# Substitutions in a nanobody against a nucleotidyltransferase domain protein

The target was a polymerase beta nucleotidyltransferase domain-containing protein from Bacillota.

Target sequence: MKRYRVTQEEYDGIIRRLAEVLAQDSNVIFGYLHGSFNEKDNFGDIDIAIFLKVGSEVNFLRYEVRLEESLRKLFPFPVDVRVLNRAPVSFRYSVLKNGRKLVDKDEGLRVEFEASTLSQYFDFYPFRRLYLKEVLDLEI

Starting nanobody: EVKLVESGGGLVQPGGSLRLSCAASGSISSFPVVGWYRQTPGKQRDLVADIARDGFALYGDSVKGRFTISRDNTKNTVYLQMNSLKPEDTAVYYCYGWQLFEPDYWGQGTQVTVSS

In silico complex, binder last:
């Protein structure tokens, strides 16, 4: 797996470019940069998580591919896109925990999404934590 | 409809300089990113440089420090200043405009030949 490094200036310019581009897409309501790119000096790709307009009839997998293809022309690094609308709760939570906001067109909807994700994740967290602690003698 | 027209190519000796220009028939500011790719026969087009509306530029590794891209939104023109040219810079240089989900906007290309 190839790893990449960018200067702080390059990192900031890439963020601005991504934010501007995603802002132009009327289907994208909010989105996050996540994964190893947040570490600038040792990353494998640019990981983007986006929330699409509710009620759109967009095929999420096709949209991910189409957006990835368009964005890969802009950067000398791999770009991965994941749609959040139906993503697993564990992935959604990891994006909230470790990601950074890239674009936000509807703060109310974003806050509702984040609250729902945390609620769903923590409904499972006490059970998972109990299992890890009581059965496997682990702390998380 | 925006058309891109390149100029400034030609024959130059190693170590020389050229300045390429790309004129847009419409508003170049409609492109979030504009730039230059180059292609040698039988190979894929490679990014040379591109530049966002805010002036932030990205360069291919082989041209960093030698080439400078700029855009003049008032003149609807993109420039590529190429210094310290090498034989491996010989290629057809294409002006390029990027828009999300759109087919690529390409000029017709201008030949740059670096040879003694």
């Amino acid at each position: 797996m190839k790893r990449y490094r960018v200067t702080q200036e390059e990192y900031d310019g890439i963020i601005r470019r991504l934010a501007e581009v995603l802002a132009q897409d009327s289907n994208v309501i909010f989105g996050y940069l996540h994964g190893s790119f947040n570490e600038k000096d040792n990353f494998g790709d640019i990981d983007i998580a986006i929330f699409l307009k509710v009620g759109s009839e967009v095929n999420f997998l096709r949209y991910e591919v189409r957006l990835e293809e368009s964005l890969r022309k802009l950067f000398p690094f791999p770009v991965d896109v994941r749609v959040l609308n139906r993503a697993p709760v564990s992935f959604r939570y990891s994006v909230l925990k470790n990601g950074r906001k890239l674009v936000d067109k509807d703060e109310g909807l974003r806050v509702e999404f984040e609250a729902s994700t945390l609620s769903q994740y923590f409904d499972f967290y006490p059970f998972r934590r109990l299992y890890l602690k009581e059965v496997l003698d682990l702390e998380i | 409809e925006v058309k891109l027209v390149e100029s400034g190519g030609g024959l130059v000796q190693p170590g020389g300089s050229l300045r390429l220009s790309c004129a847009a028939s419409g508003s170049i500011s409609s492109f979030p990113v504009v730039g230059w790719y180059r292609q040698t026969p039988g190979k894929q087009r490679d990014l040379v440089a591109d530049i966002a509306r805010d002036g932030f530029a990205l360069y291919g590794d082989s041209v960093k420090g030698r080439f400078t891209i700029s855009r003049d939104n008032t003149k609807n023109t993109v420039y590529l200043q190429m210094n310290s040219l090498k034989p491996e810079d010989t290629a057809v240089y294409y002006c390029y405009g990027w828009q999300l989900f759109e087919p690529d906007y390409w000029g017709q290309g201008t030949q740059v030949t670096v040879s003694s």

All structures and binding outcomes here were computed, not measured.

## 1. D50->E

Binder D50, in CDR2 (numbering is sequential along each chain), formed a salt bridge with R17 on a target helix. With D50->E, predicted binding went down sharply, and no reliable pose emerged. The charge was unchanged, so the extra methylene probably misplaced the carboxylate or crowded the site.

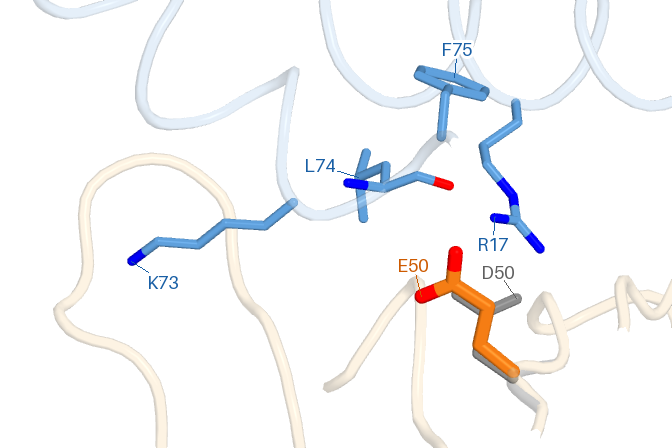
D50->E on the earlier pose, with the old side chain gray, the new one orange, and target R17, K73, L74 and F75 blue. Dashes in these pictures mark polar contacts in a single prediction; a bond that most other predictions lack is treated as absent in the text.

## 2. P32->A

P32 in CDR1 only grazed target V21 and Q24. As a result of P32->A, predicted affinity was lost, and the binder's placement became uncertain. Such faint contacts hardly explain the loss; proline may have helped shape the loop.

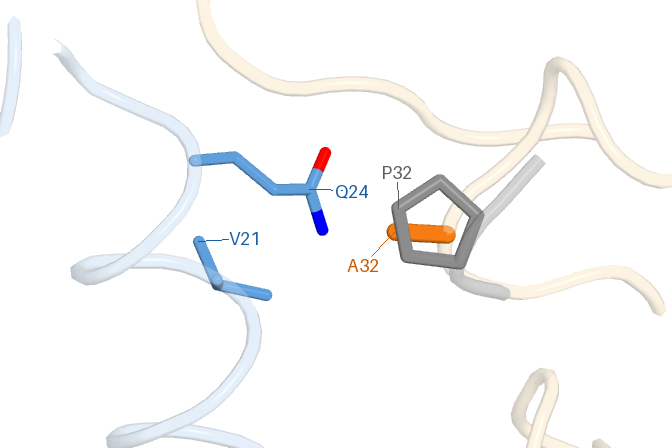
P32->A beside target V21 and Q24.

## 3. V33->W/D50->E/F56->W

V33 in CDR1 lay against target R17 and L74, while in CDR2, D50 paired with target R17 and F56 covered target E10 and G13. The triple variant was predicted to bind far more loosely than the current lead, with no dependable pose. D50->E had been damaging alone, so neither tryptophan could be judged separately.

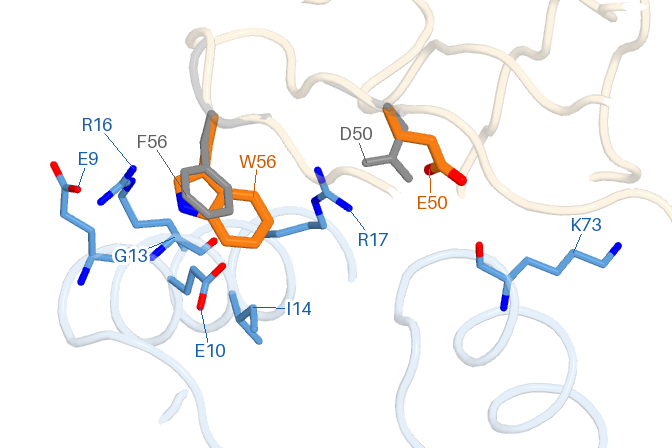
F56->W and D50->E on the earlier pose, near target E10, G13, R16 and R17.

## 4. V33->E

This substitution put an acid where binder V33 met target R17 and L74. Against the current lead, modelled affinity was much lower, and the complex was poorly defined. Although an arginine was nearby, the cost of burying a carboxylate beside leucine and the binder's own D50 may have dominated.

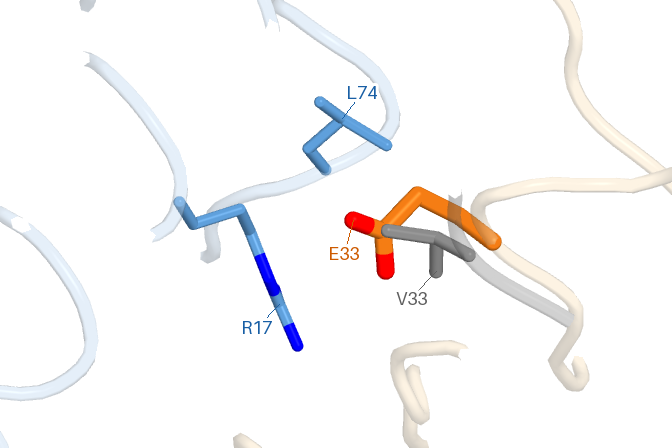
V33->E beside target R17 and L74.

## 5. D54->P/L100->S/F101->R

D54 in CDR2 formed a salt bridge with target R16. In CDR3, L100 touched target V21 and D25, and F101 lay against target Y63, R66 and L67, its backbone hydrogen-bonded to target S70. Through these three substitutions, predicted affinity fell steeply, leaving no credible pose. Removing a salt-bridging acid and two hydrophobic side chains together was plausibly too much, though their shares were unresolved.

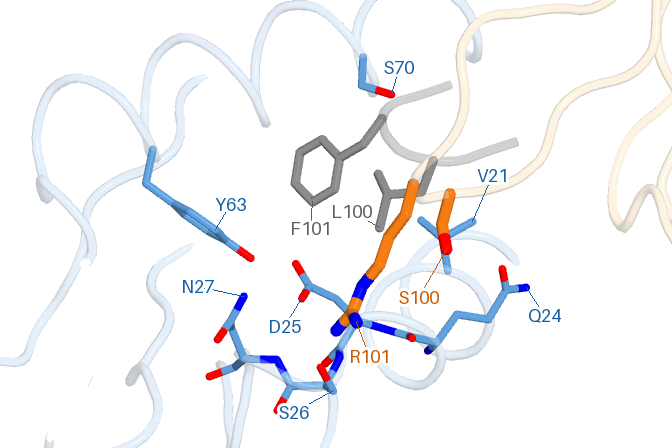
F101->R and L100->S on the earlier pose, near target V21, D25, Y63 and S70.

## 6. S29->F/V33->S/L100->P

S29 in CDR1 had no consistent partner, whereas binder V33 touched target R17 and L74, and binder L100 touched target V21 and D25. The combination was expected to lower affinity greatly, and the binder could not be placed reliably. Lost nonpolar packing or a proline-constrained CDR3 could each have contributed.

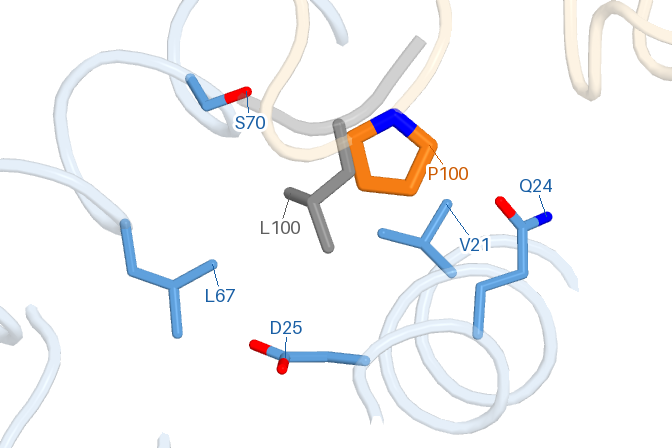
L100->P on the earlier pose, near target V21, Q24, D25, L67 and S70.

## 7. L100->R

Arginine replaced binder L100, which rested on target V21 and D25. Predicted binding stayed about level, and the starting design remained the current lead.

R100 formed a salt bridge with target D25 and a hydrogen bond to the backbone of target Q24. Framework L47 picked up target F75, and CDR3's W98 gained a hydrogen bond to target S70 as binder F101 lost its own. The new polar contacts may only have offset desolvation and the lost packing on target V21.

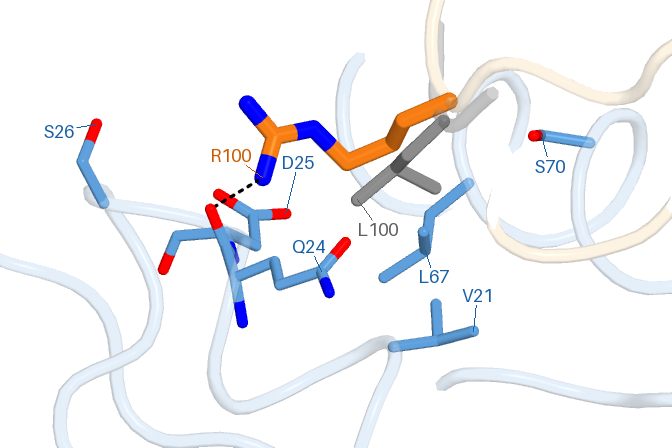
L100->R among target V21, Q24, D25 and S70.

## 8. F101->Q

Binder F101 contacted target Y63, R66 and L67, with a backbone hydrogen bond to target S70. As a result of F101->Q, predicted affinity was gained, and this variant became the current lead.

Q101 gave up those contacts and merely brushed target D25, while binder L100 left target V21. However, binder L47 now met target F75 and P76, and binder W98 gained a hydrogen bond to target S70. Removing the ring may have let the interface settle better, although similar gains had not helped L100->R.

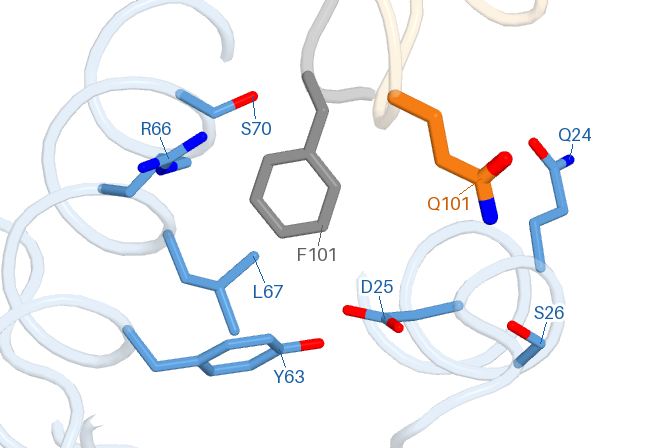
F101->Q with target D25, Y63, R66, L67 and S70.

## 9. P32->N/Q99->K/L100->F

In the current lead, P32 skimmed target Q24, Q99 in CDR3 skimmed target S70, and L100 lay against target Q24 and D25. Through these substitutions, modelled affinity rose, and all three were carried forward.

N32 hydrogen-bonded to target E20 and Q24, F100 spread across target V21, Q24, D25 and L67, and K99 had no stable partner. Binder A52 gained packing on target R17, while framework Y37 lost its hydrogen bond to the target K73 backbone and L47 left target F75 and P76. The contacts made N32 and F100 plausible contributors, but this variant isolated neither.

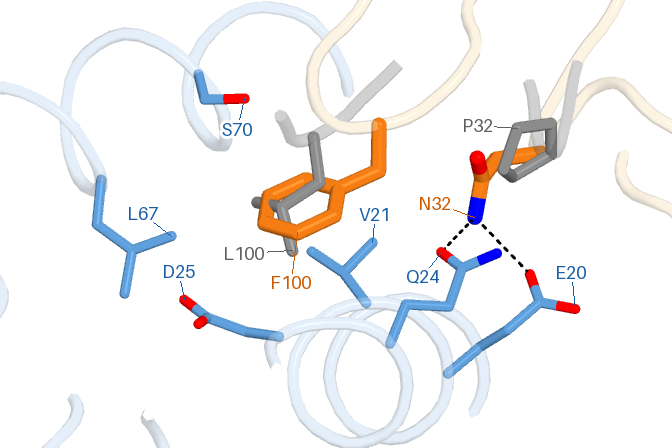
L100->F and P32->N with target E20, V21, Q24, D25 and L67.

## 10. D50->R/I51->V/L58->G

All three CDR2 residues met target R17: D50 through a salt bridge, I51 marginally and L58 by packing. The variant was predicted to be far looser than the current lead and had no trustworthy pose. Facing arginine with arginine probably introduced repulsion, though the side chain removed at binder position 58 could also have mattered.

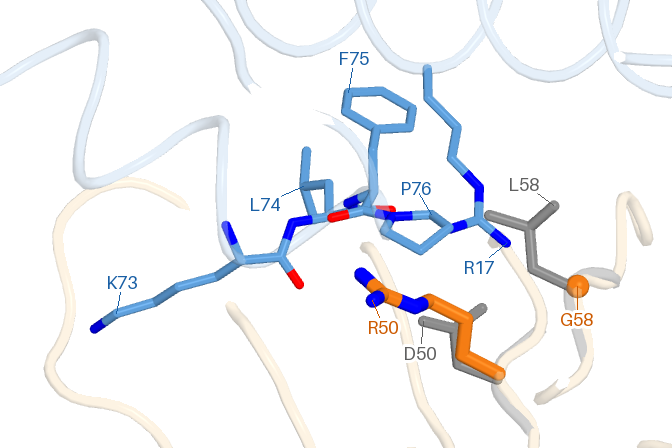
D50->R and L58->G on the earlier pose, near target R17, L74 and F75.

## 11. F100->L

Leucine returned in place of binder F100, which spanned target V21, Q24, D25 and L67. Relative to the current lead, computed affinity was much lower, without a well-defined complex. The ring therefore mattered in this background, probably through its broader packing surface. Earlier leads had accommodated leucine, and the contacts did not explain that difference.

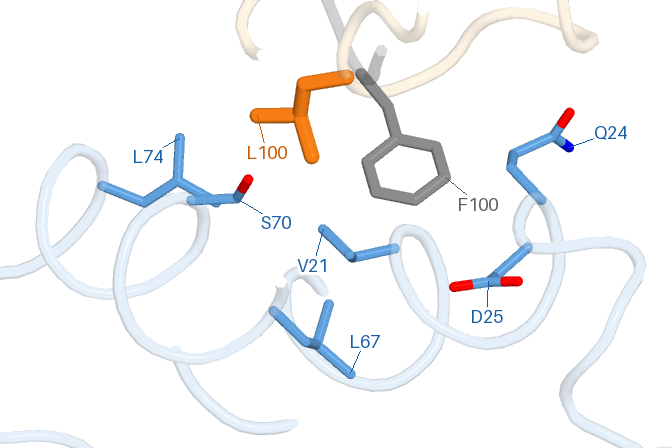
F100->L among target V21, Q24, D25 and L67.

## 12. V33->A/A57->T/K99->R

Binder V33 sat against target R17 and L74, A57 in CDR2 grazed target R17, and binder K99 made no lasting contact. Together, the substitutions were expected to lower affinity severely, and no convincing pose was found. Trimming valine may have left a gap, consistent with the losses in every V33 variant, but the other changes could not be excluded.

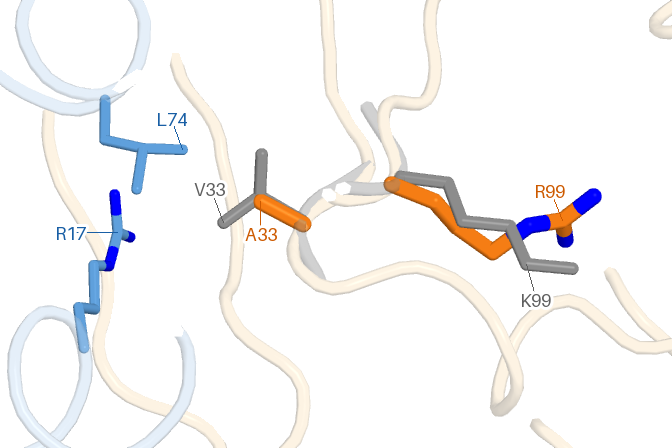
V33->A and K99->R on the earlier pose, with target R17 and L74.

## 13. F100->Y

This added a hydroxyl to the binder ring lying on target V21, Q24, D25 and L67. Predicted binding went up, making this variant the current lead. Y100 kept that packing, reached target S70 and hydrogen-bonded to target D25. Tyrosine likely suited this mixed patch by covering its nonpolar part while satisfying a polar group at the edge.

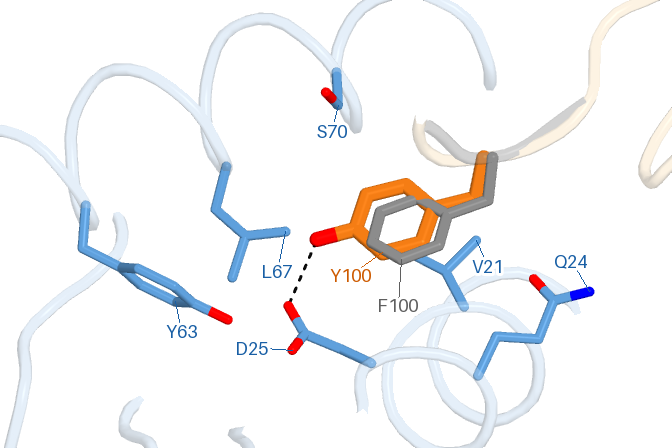
F100->Y among target V21, Q24, D25, L67 and S70.

## 14. A52->I

A52 in CDR2 was tucked against target R17. As a result of A52->I, a great deal of predicted affinity was lost, along with any clear pose. A space that accepted a methyl group was probably too tight for a branched side chain.

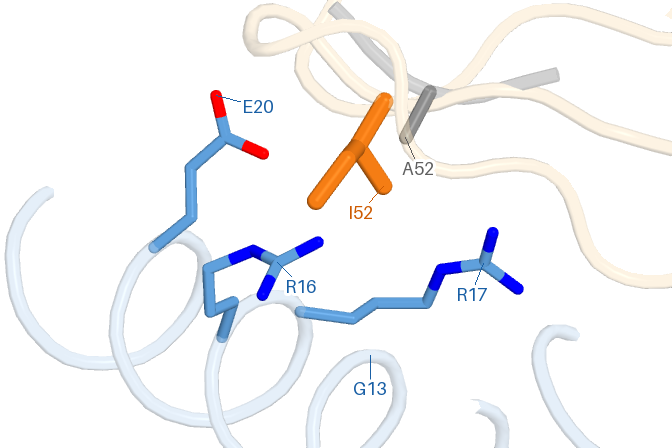
A52->I beside target G13, R16, R17 and E20.

## 15. Q101->G

Binder Q101 made only glancing contact with target Q24 and D25. Through Q101->G, modelled affinity rose, and glycine was kept in the current lead. G101 had no persistent target contact, so contacts did not explain the gain. Less bulk or greater backbone freedom may have helped CDR3 seat W98 and Y100.

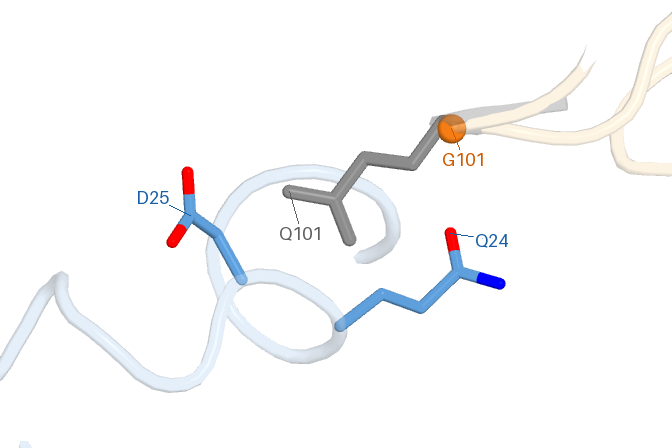
Q101->G near target Q24 and D25.

## 16. A52->K

Lysine replaced binder A52, whose methyl rested on target R17. The substitution was expected to lower affinity and was not kept.

The binder adopted a different pose, with K52 against target L61, salt-bridged to target E64 and E68, and close to the like charge of target R82. As with isoleucine, the larger residue probably fitted poorly beside target R17, here with repulsion added. The new salt bridges belonged to a less favorable arrangement.

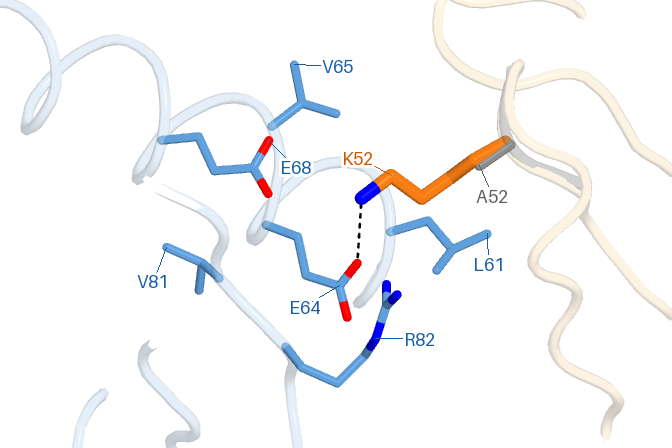
A52->K with the old binder laid onto the new pose, near target L61, E64, E68 and R82.

## 17. I51->E/A57->W/W98->T

Binder I51 and A57 lightly touched target R17, while binder W98 lay across target V21, S70, K73 and L74. With these substitutions, predicted binding went far down and the pose became unreliable. Losing the indole that bridged two target helices was a likely cause, although both CDR2 changes were also drastic.

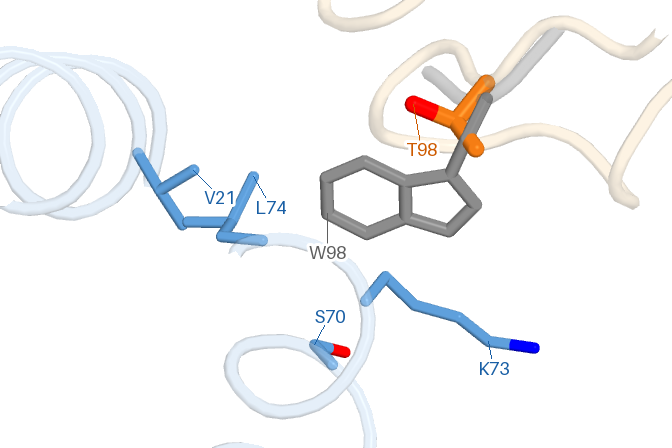
W98->T on the earlier pose, with target V21, S70, K73 and L74.

## 18. D50->E/F56->V/L58->H

Binder D50 paired with target R17, and binder L58 contacted target R17 and F75. Binder F56 covered target E9, E10, G13 and R17, its backbone hydrogen-bonded to that arginine. The substitutions resulted in a large loss of predicted affinity, with no secure pose. D50->E alone could account for this, so the effects of valine and histidine stayed unknown.

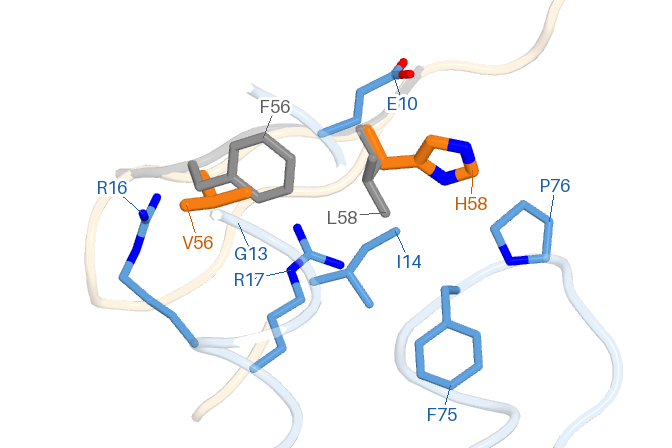
F56->V and L58->H on the earlier pose, near target E10, G13, R17 and F75.

## The best design and what the predictions favor

Variant 15 was best overall, with predicted binding far better than the start and a confidently modelled interface. It carried P32->N/Q99->K/L100->Y/F101->G.

Final sequence: EVKLVESGGGLVQPGGSLRLSCAASGSISSFNVVGWYRQTPGKQRDLVADIARDGFALYGDSVKGRFTISRDNTKNTVYLQMNSLKPEDTAVYYCYGWKYGEPDYWGQGTQVTVSS

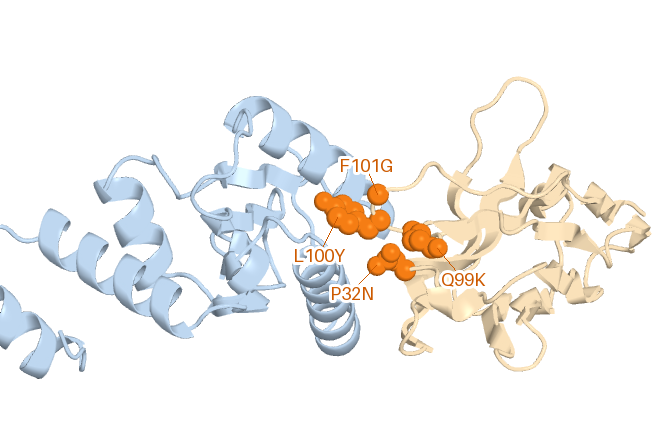
The final complex, with the target pale blue, the binder pale orange and side chains that differ from the start as orange spheres.

The predictions favored a close fit around target R17: a short acid at binder position 50, valine at 33, a small residue at 52, and packing from F56 and L58. Complementary charges surrounded this core, with binder R53, D54, K64 and D104 pairing with target E20, R16, E10 and K73, respectively, although none of those pairs was tested alone.

Around target V21, they favored aromatics at binder positions 98 and 100, especially a tyrosine at 100 that could hydrogen-bond to target D25. Glycine was preferred at binder position 101. Asparagine at 32 supplied hydrogen bonds to target E20 and Q24, though its benefit was never isolated.

In the binder, the predictions argued against lengthening the acid at 50, putting an acid at 33, enlarging 52, swapping proline for alanine at 32, or giving up the ring at 100.